Side chain swaps in a minibinder against a putative acetyltransferase

The target, a putative acetyltransferase from Pseudomonadota, or possibly one domain of it: MRRRRARPDDIAAVHAIYVDGSVIPYLGHDSMPLADFRPIFDRMLDDGDLHVIEIDRTVAGFCKTGRQHGRCAHVAHLGPLAIASAFQGRGAGRAMVAEVIAELEAAGVTRIELQAEADNRGGLAFYERMGFHREGVQRFAYKRGSEDAPVDEVMMVRFVGPLAVHNPNFPDDATETPR

The starting binder, 68 residues long: MTDEEKAKELFRERFGDKADEFELEPYEEPTGNKYFAFYRRDEKGKVTNVVALASSPDSDPKFIAENN

The two are predicted to dock like this:
Amino acid sequence: MRRRRARPDDIAAVHAIYVDGSVIPYLGHDSMPLADFRPIFDRMLDDGDLHVIEIDRTVAGFCKTGRQHGRCAHVAHLGPLAIASAFQGRGAGRAMVAEVIAELEAAGVTRIELQAEADNRGGLAFYERMGFHREGVQRFAYKRGSEDAPVDEVMMVRFVGPLAVHNPNFPDDATETPR
Amino acid sequence: MTDEEKAKELFRERFGDKADEFELEPYEEPTGNKYFAFYRRDEKGKVTNVVALASSPDSDPKFIAENN
């Protein structure tokens, strides 16, 4: 697995991952043709921190991050991200997110945030295994065009570096009673 | 046969007569990798399905994404 910055000519590979039925219910846009994906993809590129992962010279996933500014410069946002269906269930998502977390920590980030749909049970469980915890809920914040009602977004957070001791499951708290 | 013709054949093999409901949007990367997006719209004009195949200079087209 090799992680690199996305390039403009990755658009078709990223589109294919984006619109797959295993992925698109948990991303920010309804399904669309490649031509309609271009402004979405260009915005992800222009925000500066879109990466792809390659497995056997095939684009197998993507992950965008965004660094906050000013007094929030210690905070990064994670997403959108996905793994191509052919590469799911093989540890690629874990490896990708682990590398991203390590890079963000090395860059001085201490708080990493994301939103996951309340009905995205697999995604919520995945982020919990990656050391994220639930911090709150944005009610009715997300709506798929295929559905009549909006869904909630779960706010998830992982602390790293000097703040890592504040994660609920930090090992140094092993002698404390459950809270 | 071209990779586009092969992709159309594979698509029709899987979708039968429903294949006629789809439009094809091809794309070629500078590397020679090719992408074939088949999509259709409902009666309101909303895209409901996108199915993608990809090929490379070294490989025939294969399905890489499906939302049907």
């Amino acid at each position: 697995m090799r992680r690199r910055r996305a390039r403009p000519d990755d658009i078709a590979a990223v589109h294919a991952i984006y619109v797959d039925g295993s992925v698109i219910p948990y991303l920010g846009h309804d399904s669309m043709p490649l031509a309609d994906f271009r402004p979405i993809f260009d915005r992800m590129l222009d925000d500066g921190d879109l990466h792809v992962i390659e497995i056997d010279r095939t684009v197998a996933g993507f992950c965008k991050t965004g660094r906050q500014h000013g007094r929030c410069a210690h905070v990064a946002h994670l997403g959108p991200l996905a793994i191509a269906s052919a590469f799911q269930g093989r540890g690629a998502g874990r490896a990708m997110v682990a590398e991203v977390i390590a890079e963000l920590e090395a860059a001085g980030v201490t708080r990493i945030e994301l939103q996951a749909e309340a009905d995205n049970r697999g995604g919520l469980a995945f982020y919990e295994r990656m050391g994220f915890h639930r911090e709150g809920v944005q009610r009715f914040a997300y709506k798929r065009g295929s559905e009549d009602a909006p869904v909630d977004e779960v706010m998830m957070v992982r602390f790293v570096g000097p703040l890592a001791v504040h994660n609920p499951n930090f090992p140094d708290d092993a002698t404390e009673t459950p809270r | 046969m071209t990779d586009e013709e092969k992709a159309k054949e594979l698509f029709r093999e899987r979708f039968g007569d429903k294949a006629d409901e789809f439009e094809l949007e091809p794309y070629e990367e500078p590397t020679g990798n090719k992408y074939f997006a088949f999509y259709r719209r409902d009666e309101k004009g909303k895209v409901t399905n996108v199915v993608a195949l990809a090929s490379s200079p070294d490989s025939d087209p294969k399905f890489i994404a499906e939302n049907n």

The site takes in a helical stretch of the target around D9, A12, A16 and V19, the loop residues D20 and G21, and the segment from S31 to A35. The binder meets it with four strands and nearby loops. All structures and binding outcomes here are computed, not measured. Each candidate makes its swaps in the running best, which begins as the starting binder.

Binder Y39, on strand 2, rests against target P33. Would Y39E be a predicted gain or loss for binding? A large loss, with no reliable binding arrangement. Aromatic rings stack well against proline, and a short, charged glutamate probably cannot replace that surface.

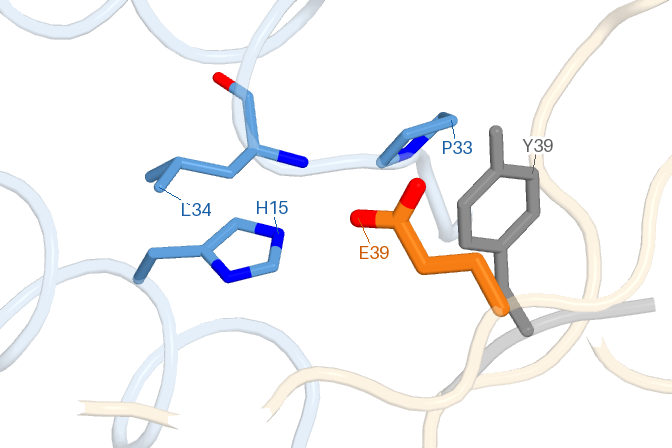
Y39E overlaid on the earlier pose near target H15, P33 and L34, with the old side chain gray, the new one orange and the target blue. In every panel, a dashed line is a polar contact in that particular model; the text goes by what most predictions agree on, which may be fewer bonds.

Binder V47 lies against target S31, M32 and P33, E66 hydrogen bonds through its backbone to target D20 and G21, and N67 touches that glycine. Assume V47I/E66K/N67R were introduced. Is binding predicted to drop? Yes, steeply. The binder no longer docks convincingly, and the blame cannot be divided among the three swaps.

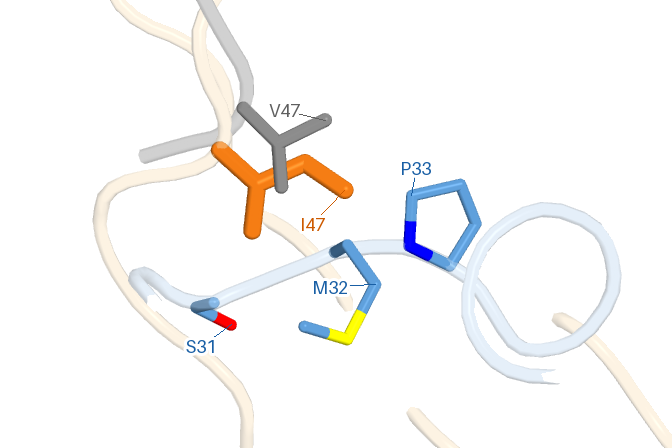
V47I beside target S31, M32 and P33.

Binder Y35 covers target A12, H15, A16 and L34, hydrogen bonding to the histidine. Binder A65 touches target A16 and D20, next to the backbone bonds of E66. Is Y35K/A65P/E66D predicted to gain or lose affinity? To lose a great deal, with no dependable pose. Lysine puts charge on a largely nonpolar patch and proline can distort a strand, so either might contribute.

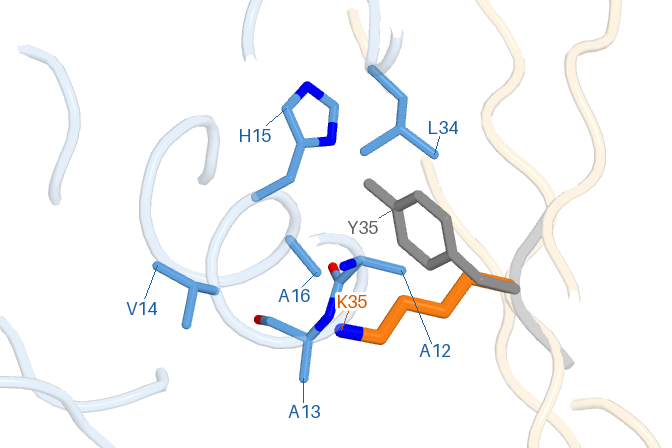
Y35K overlaid on the earlier pose near target A12, H15, A16 and L34.

Y35F removes only the hydroxyl from the binder ring that hydrogen bonds to target H15. Does it compromise predicted binding? It doesn't; it strengthens it, and becomes the running best. The ring now lies on target A12 and A13, while binder K46 gains a salt bridge to target D30. The bond to H15 appears dispensable, and the shifted fit may explain the gain.

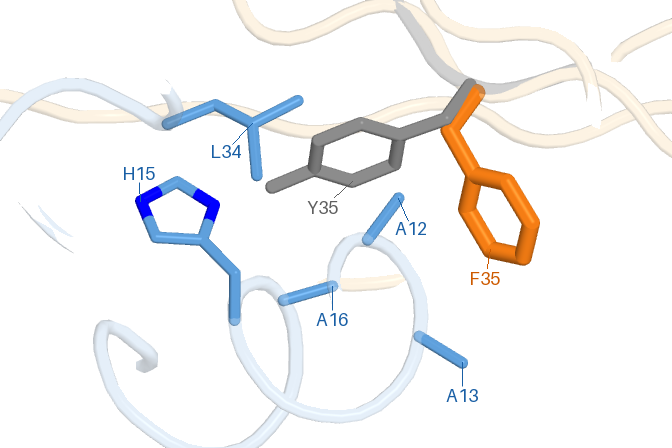
Y35F among target A12, A13, H15, A16 and L34.

Binder E9, in helix 1, has no lasting contact with the target. Would E9K be a predicted gain or loss? Neither one, and it is not kept. The lysine also stays clear of the target, which probably explains why reversing the charge matters so little.

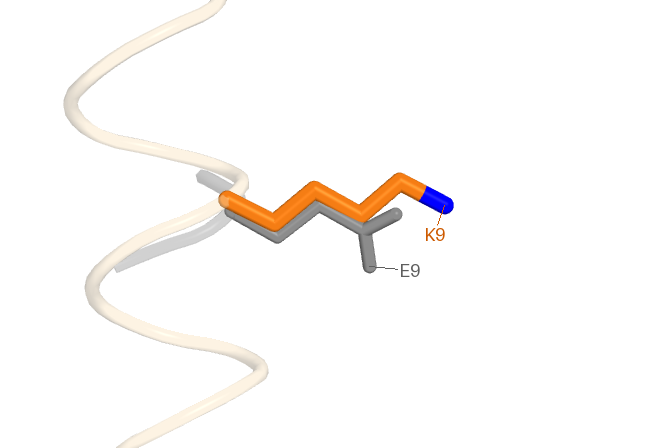
E9K, with no target residue near enough to draw.

Binder V47 sits against target S31, M32 and P33, while D60 is in a loop off the interface. Assume V47L/D60E were introduced. Is binding predicted to drop? Yes, sharply, and the model cannot place the binder with confidence. Suspicion falls on position 47, the one in contact, though the pair cannot settle that.

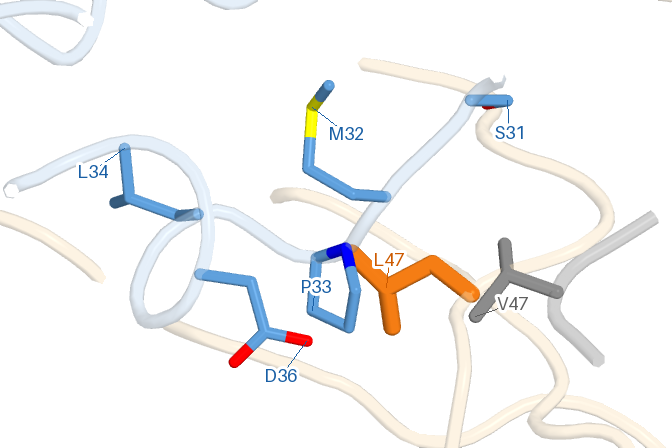
V47L overlaid on the earlier pose near target S31 to L34 and D36.

Is V47L alone, at that same contact with target S31 to P33, predicted to gain or lose affinity? To lose heavily, again without a trustworthy pose. This swap is enough to account for the preceding loss. Leucine is nonpolar like valine but longer and differently branched, so the spot seems to demand a compact shape.

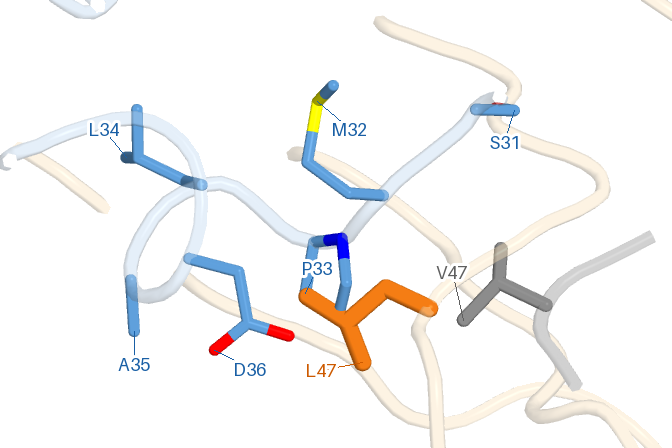
V47L overlaid on the earlier pose along target S31 to D36.

Binder A52, on strand 3, only grazes target A16, and D60 makes no steady contact. Does A52V/D60E compromise predicted binding? No, it strengthens it, and both swaps enter the running best. V52 now sits firmly against target A16, while E60 stays off the interface. Filling a small nonpolar gap is a plausible reason, although valine is not tested alone.

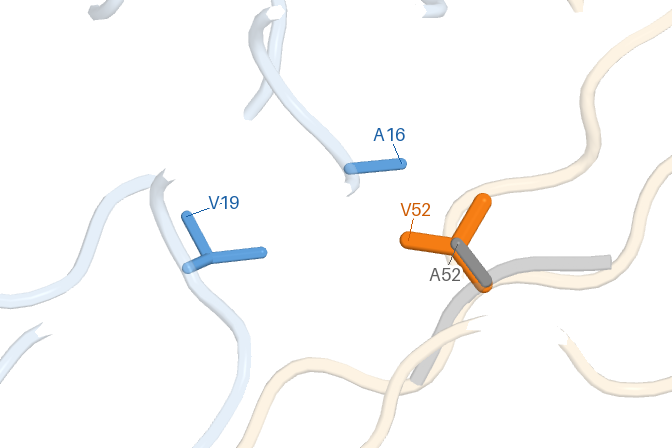
A52V beside target A16 and V19.

Binder E29 lies near the like charge of target D10, and I64 presses against target A16. Would E29L/I64V be a predicted gain or loss? A large loss. L29 reaches target D9, but V64 only skims target A16, D20 and S85, and binder P30 loses its contact with target D9. Looser packing may outweigh any relief from repulsion, but the swaps are not separated.

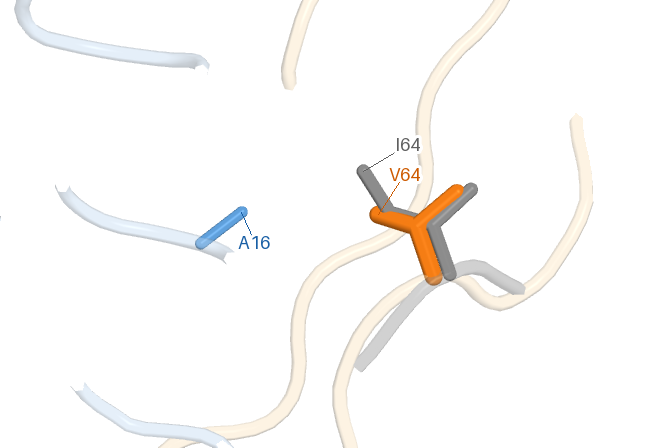
I64V beside target A16.

Binder F11 is off the interface, P30 touches target D9, and F35 lies on target A12 and A13. Assume F11L/P30E/F35Y were introduced. Is binding predicted to drop? No, it is predicted to rise, and all three join the running best. L11 makes no steady contact, and Y35 stays on the two alanines. Binder E30 forms a backbone hydrogen bond to target D9 despite their like charges, Y27 also bonds to that aspartate, and E29 settles against it, while V47 lets go of target M32. The firmer hold on D9 may be what helps, though no single swap can be credited.

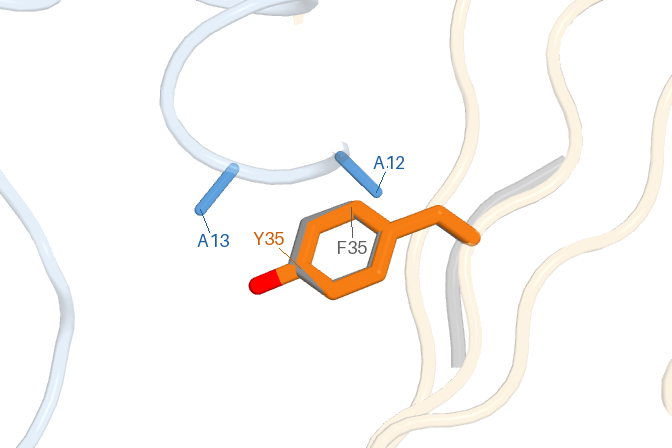
F35Y beside target A12 and A13.

Binder E30 bonds to target D9, Y35 covers target A12 and A13, and Y39 meets target P33. Is E30K/Y35L/Y39R predicted to gain or lose affinity? To lose a lot, leaving no credible docked structure. Lysine might be expected to suit the aspartate, but two aromatic contacts disappear at once and could mask any benefit.

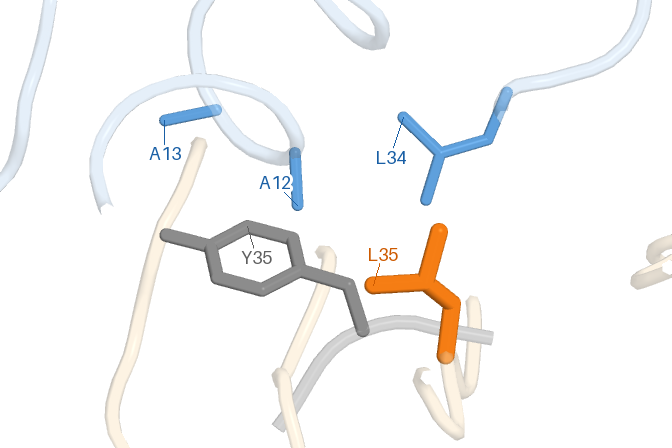
Y35L near target A12, A13 and L34.

Binder K46 hydrogen bonds to the backbone of target G145, V47 touches target P33, and N67 brushes the target around G21. Does K46F/V47K/N67H compromise predicted binding? Yes, severely, and the pose becomes uncertain. Phenylalanine has no side chain donor for that bond, and lysine is long and charged where valine is compact. Either could matter, as could the histidine.

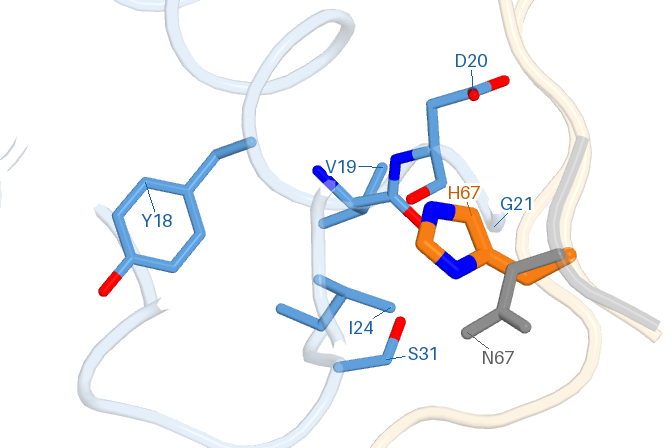
N67H overlaid on the earlier pose near target Y18 to G21, I24 and S31.

Would Y39R alone, replacing the binder ring against target P33, be a predicted gain or loss? A large loss, with no settled pose, so it could explain the result of E30K/Y35L/Y39R by itself. Both charges now fare badly here, which suggests that the proline favors an uncharged, flat partner.

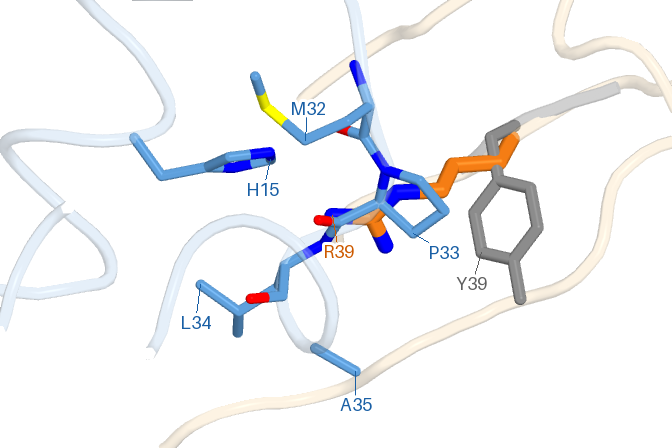
Y39R overlaid on the earlier pose near target H15 and M32 to A35.

Binder E29 touches target D9 and lies near D10, while A65 nestles against target A16 and D20. Assume E29K/A65Y were introduced. Is binding predicted to drop? Yes, by a wide margin, and no convincing complex forms. Lysine looks complementary to the aspartates, but tyrosine may be too bulky for the alanine's space. Their separate effects are unknown.

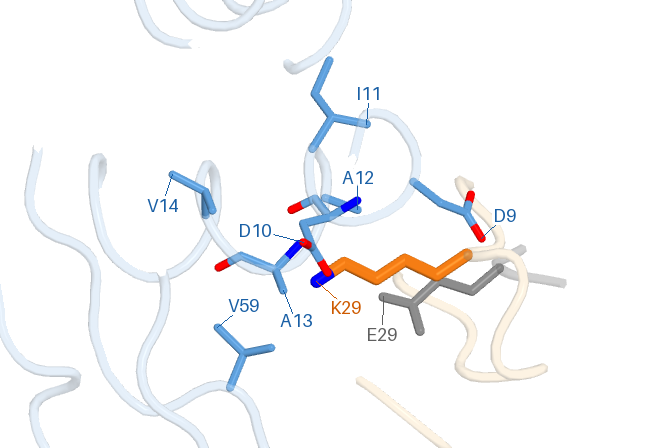
E29K overlaid on the earlier pose near target D9 to V14 and V59.

Binder E25, on strand 1, lies against target P33 and L34 and hydrogen bonds to the backbone of target L34 and A35. Is E25R predicted to gain or lose affinity? To lose greatly, with no reliable placement. Glutamate probably caps the start of that target helix by accepting bonds from exposed amide groups, which arginine, a donor, cannot do.

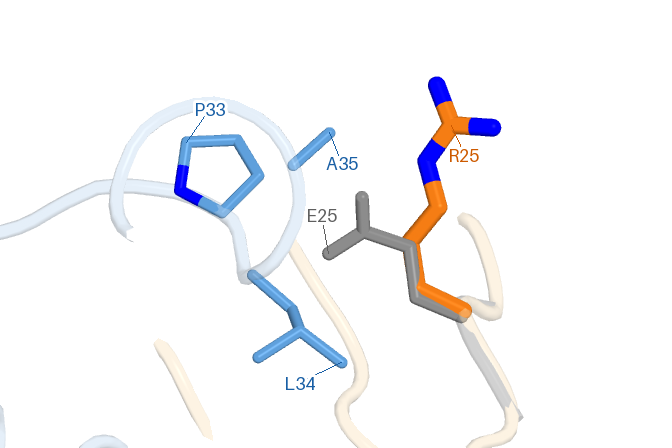
E25R overlaid on the earlier pose near target P33, L34 and A35.

Binder E66 hydrogen bonds through its backbone to target D20 and G21. Does E66D compromise predicted binding? No, binding stays about level, and the running best is unchanged. D66 keeps both bonds, presumably because they do not depend on side chain length. That points to the other two swaps as likelier causes of the loss with Y35K/A65P/E66D.

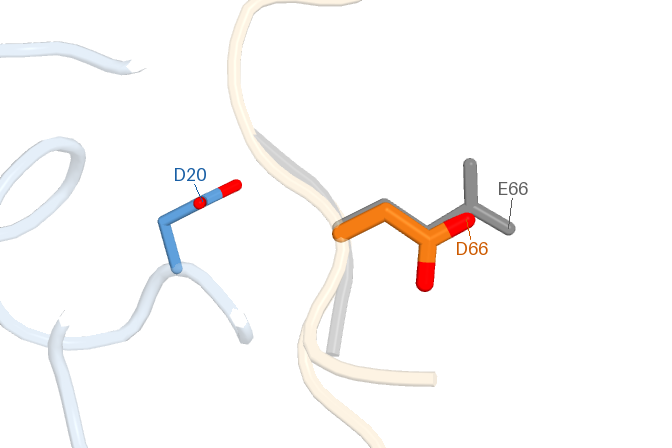
E66D beside target D20.

Binder N67 lightly touches target V19, D20, G21, I24 and S31. Would N67R be a predicted gain or loss? A loss, though a milder one than the others. R67 makes only glancing contacts, slipping from target D20 and reaching target S146. These contacts do not clearly explain the drop.

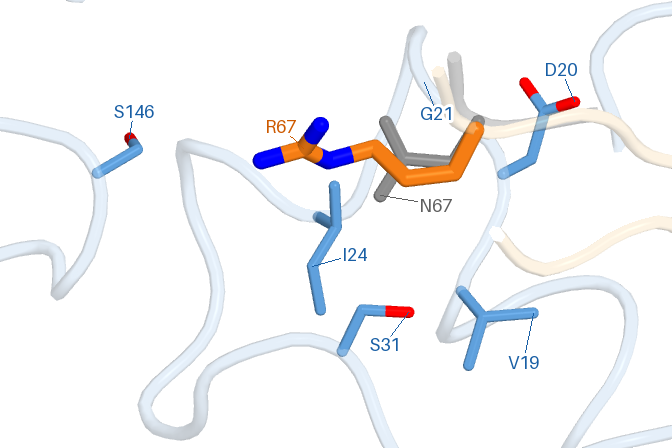
N67R among target V19, D20, G21, I24, S31 and S146.

The best design overall carries F11L/P30E/A52V/D60E, with position 35 back at tyrosine. It has a confidently modelled interface and is predicted to bind far better than the start.

Its sequence: MTDEEKAKELLRERFGDKADEFELEPYEEETGNKYFAFYRRDEKGKVTNVVVLASSPDSEPKFIAENN

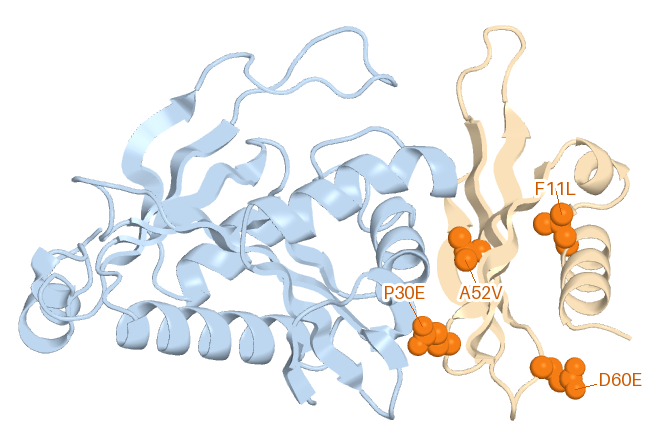
The whole final complex, with the target pale blue, the binder pale orange and side chains that differ from the start as orange spheres.

Against this target, the predictions favor an acidic hydrogen bond acceptor at binder position 25 for the backbone of target L34 and A35, and tyrosine at 39 with compact valine at 47 for target P33. Along the target's alanine-rich helix they favor closely fitted, largely nonpolar side chains: Y27 against target I11 and A12, tyrosine or phenylalanine at 35, V50 against target V19, and V52, I64 and A65 around target A16. The best design also holds target D9 through binder Y27, E29 and E30, target G145 through K46, and target D20 and G21 through the backbone at 66, where either acidic residue serves.

The predictions disfavor charge at binder position 39, leucine at 47, and arginine at 25 or 67. Larger side chains or proline at 65, a smaller residue at 64 and a nonaromatic one at 35 also look risky, though each appears only alongside other swaps.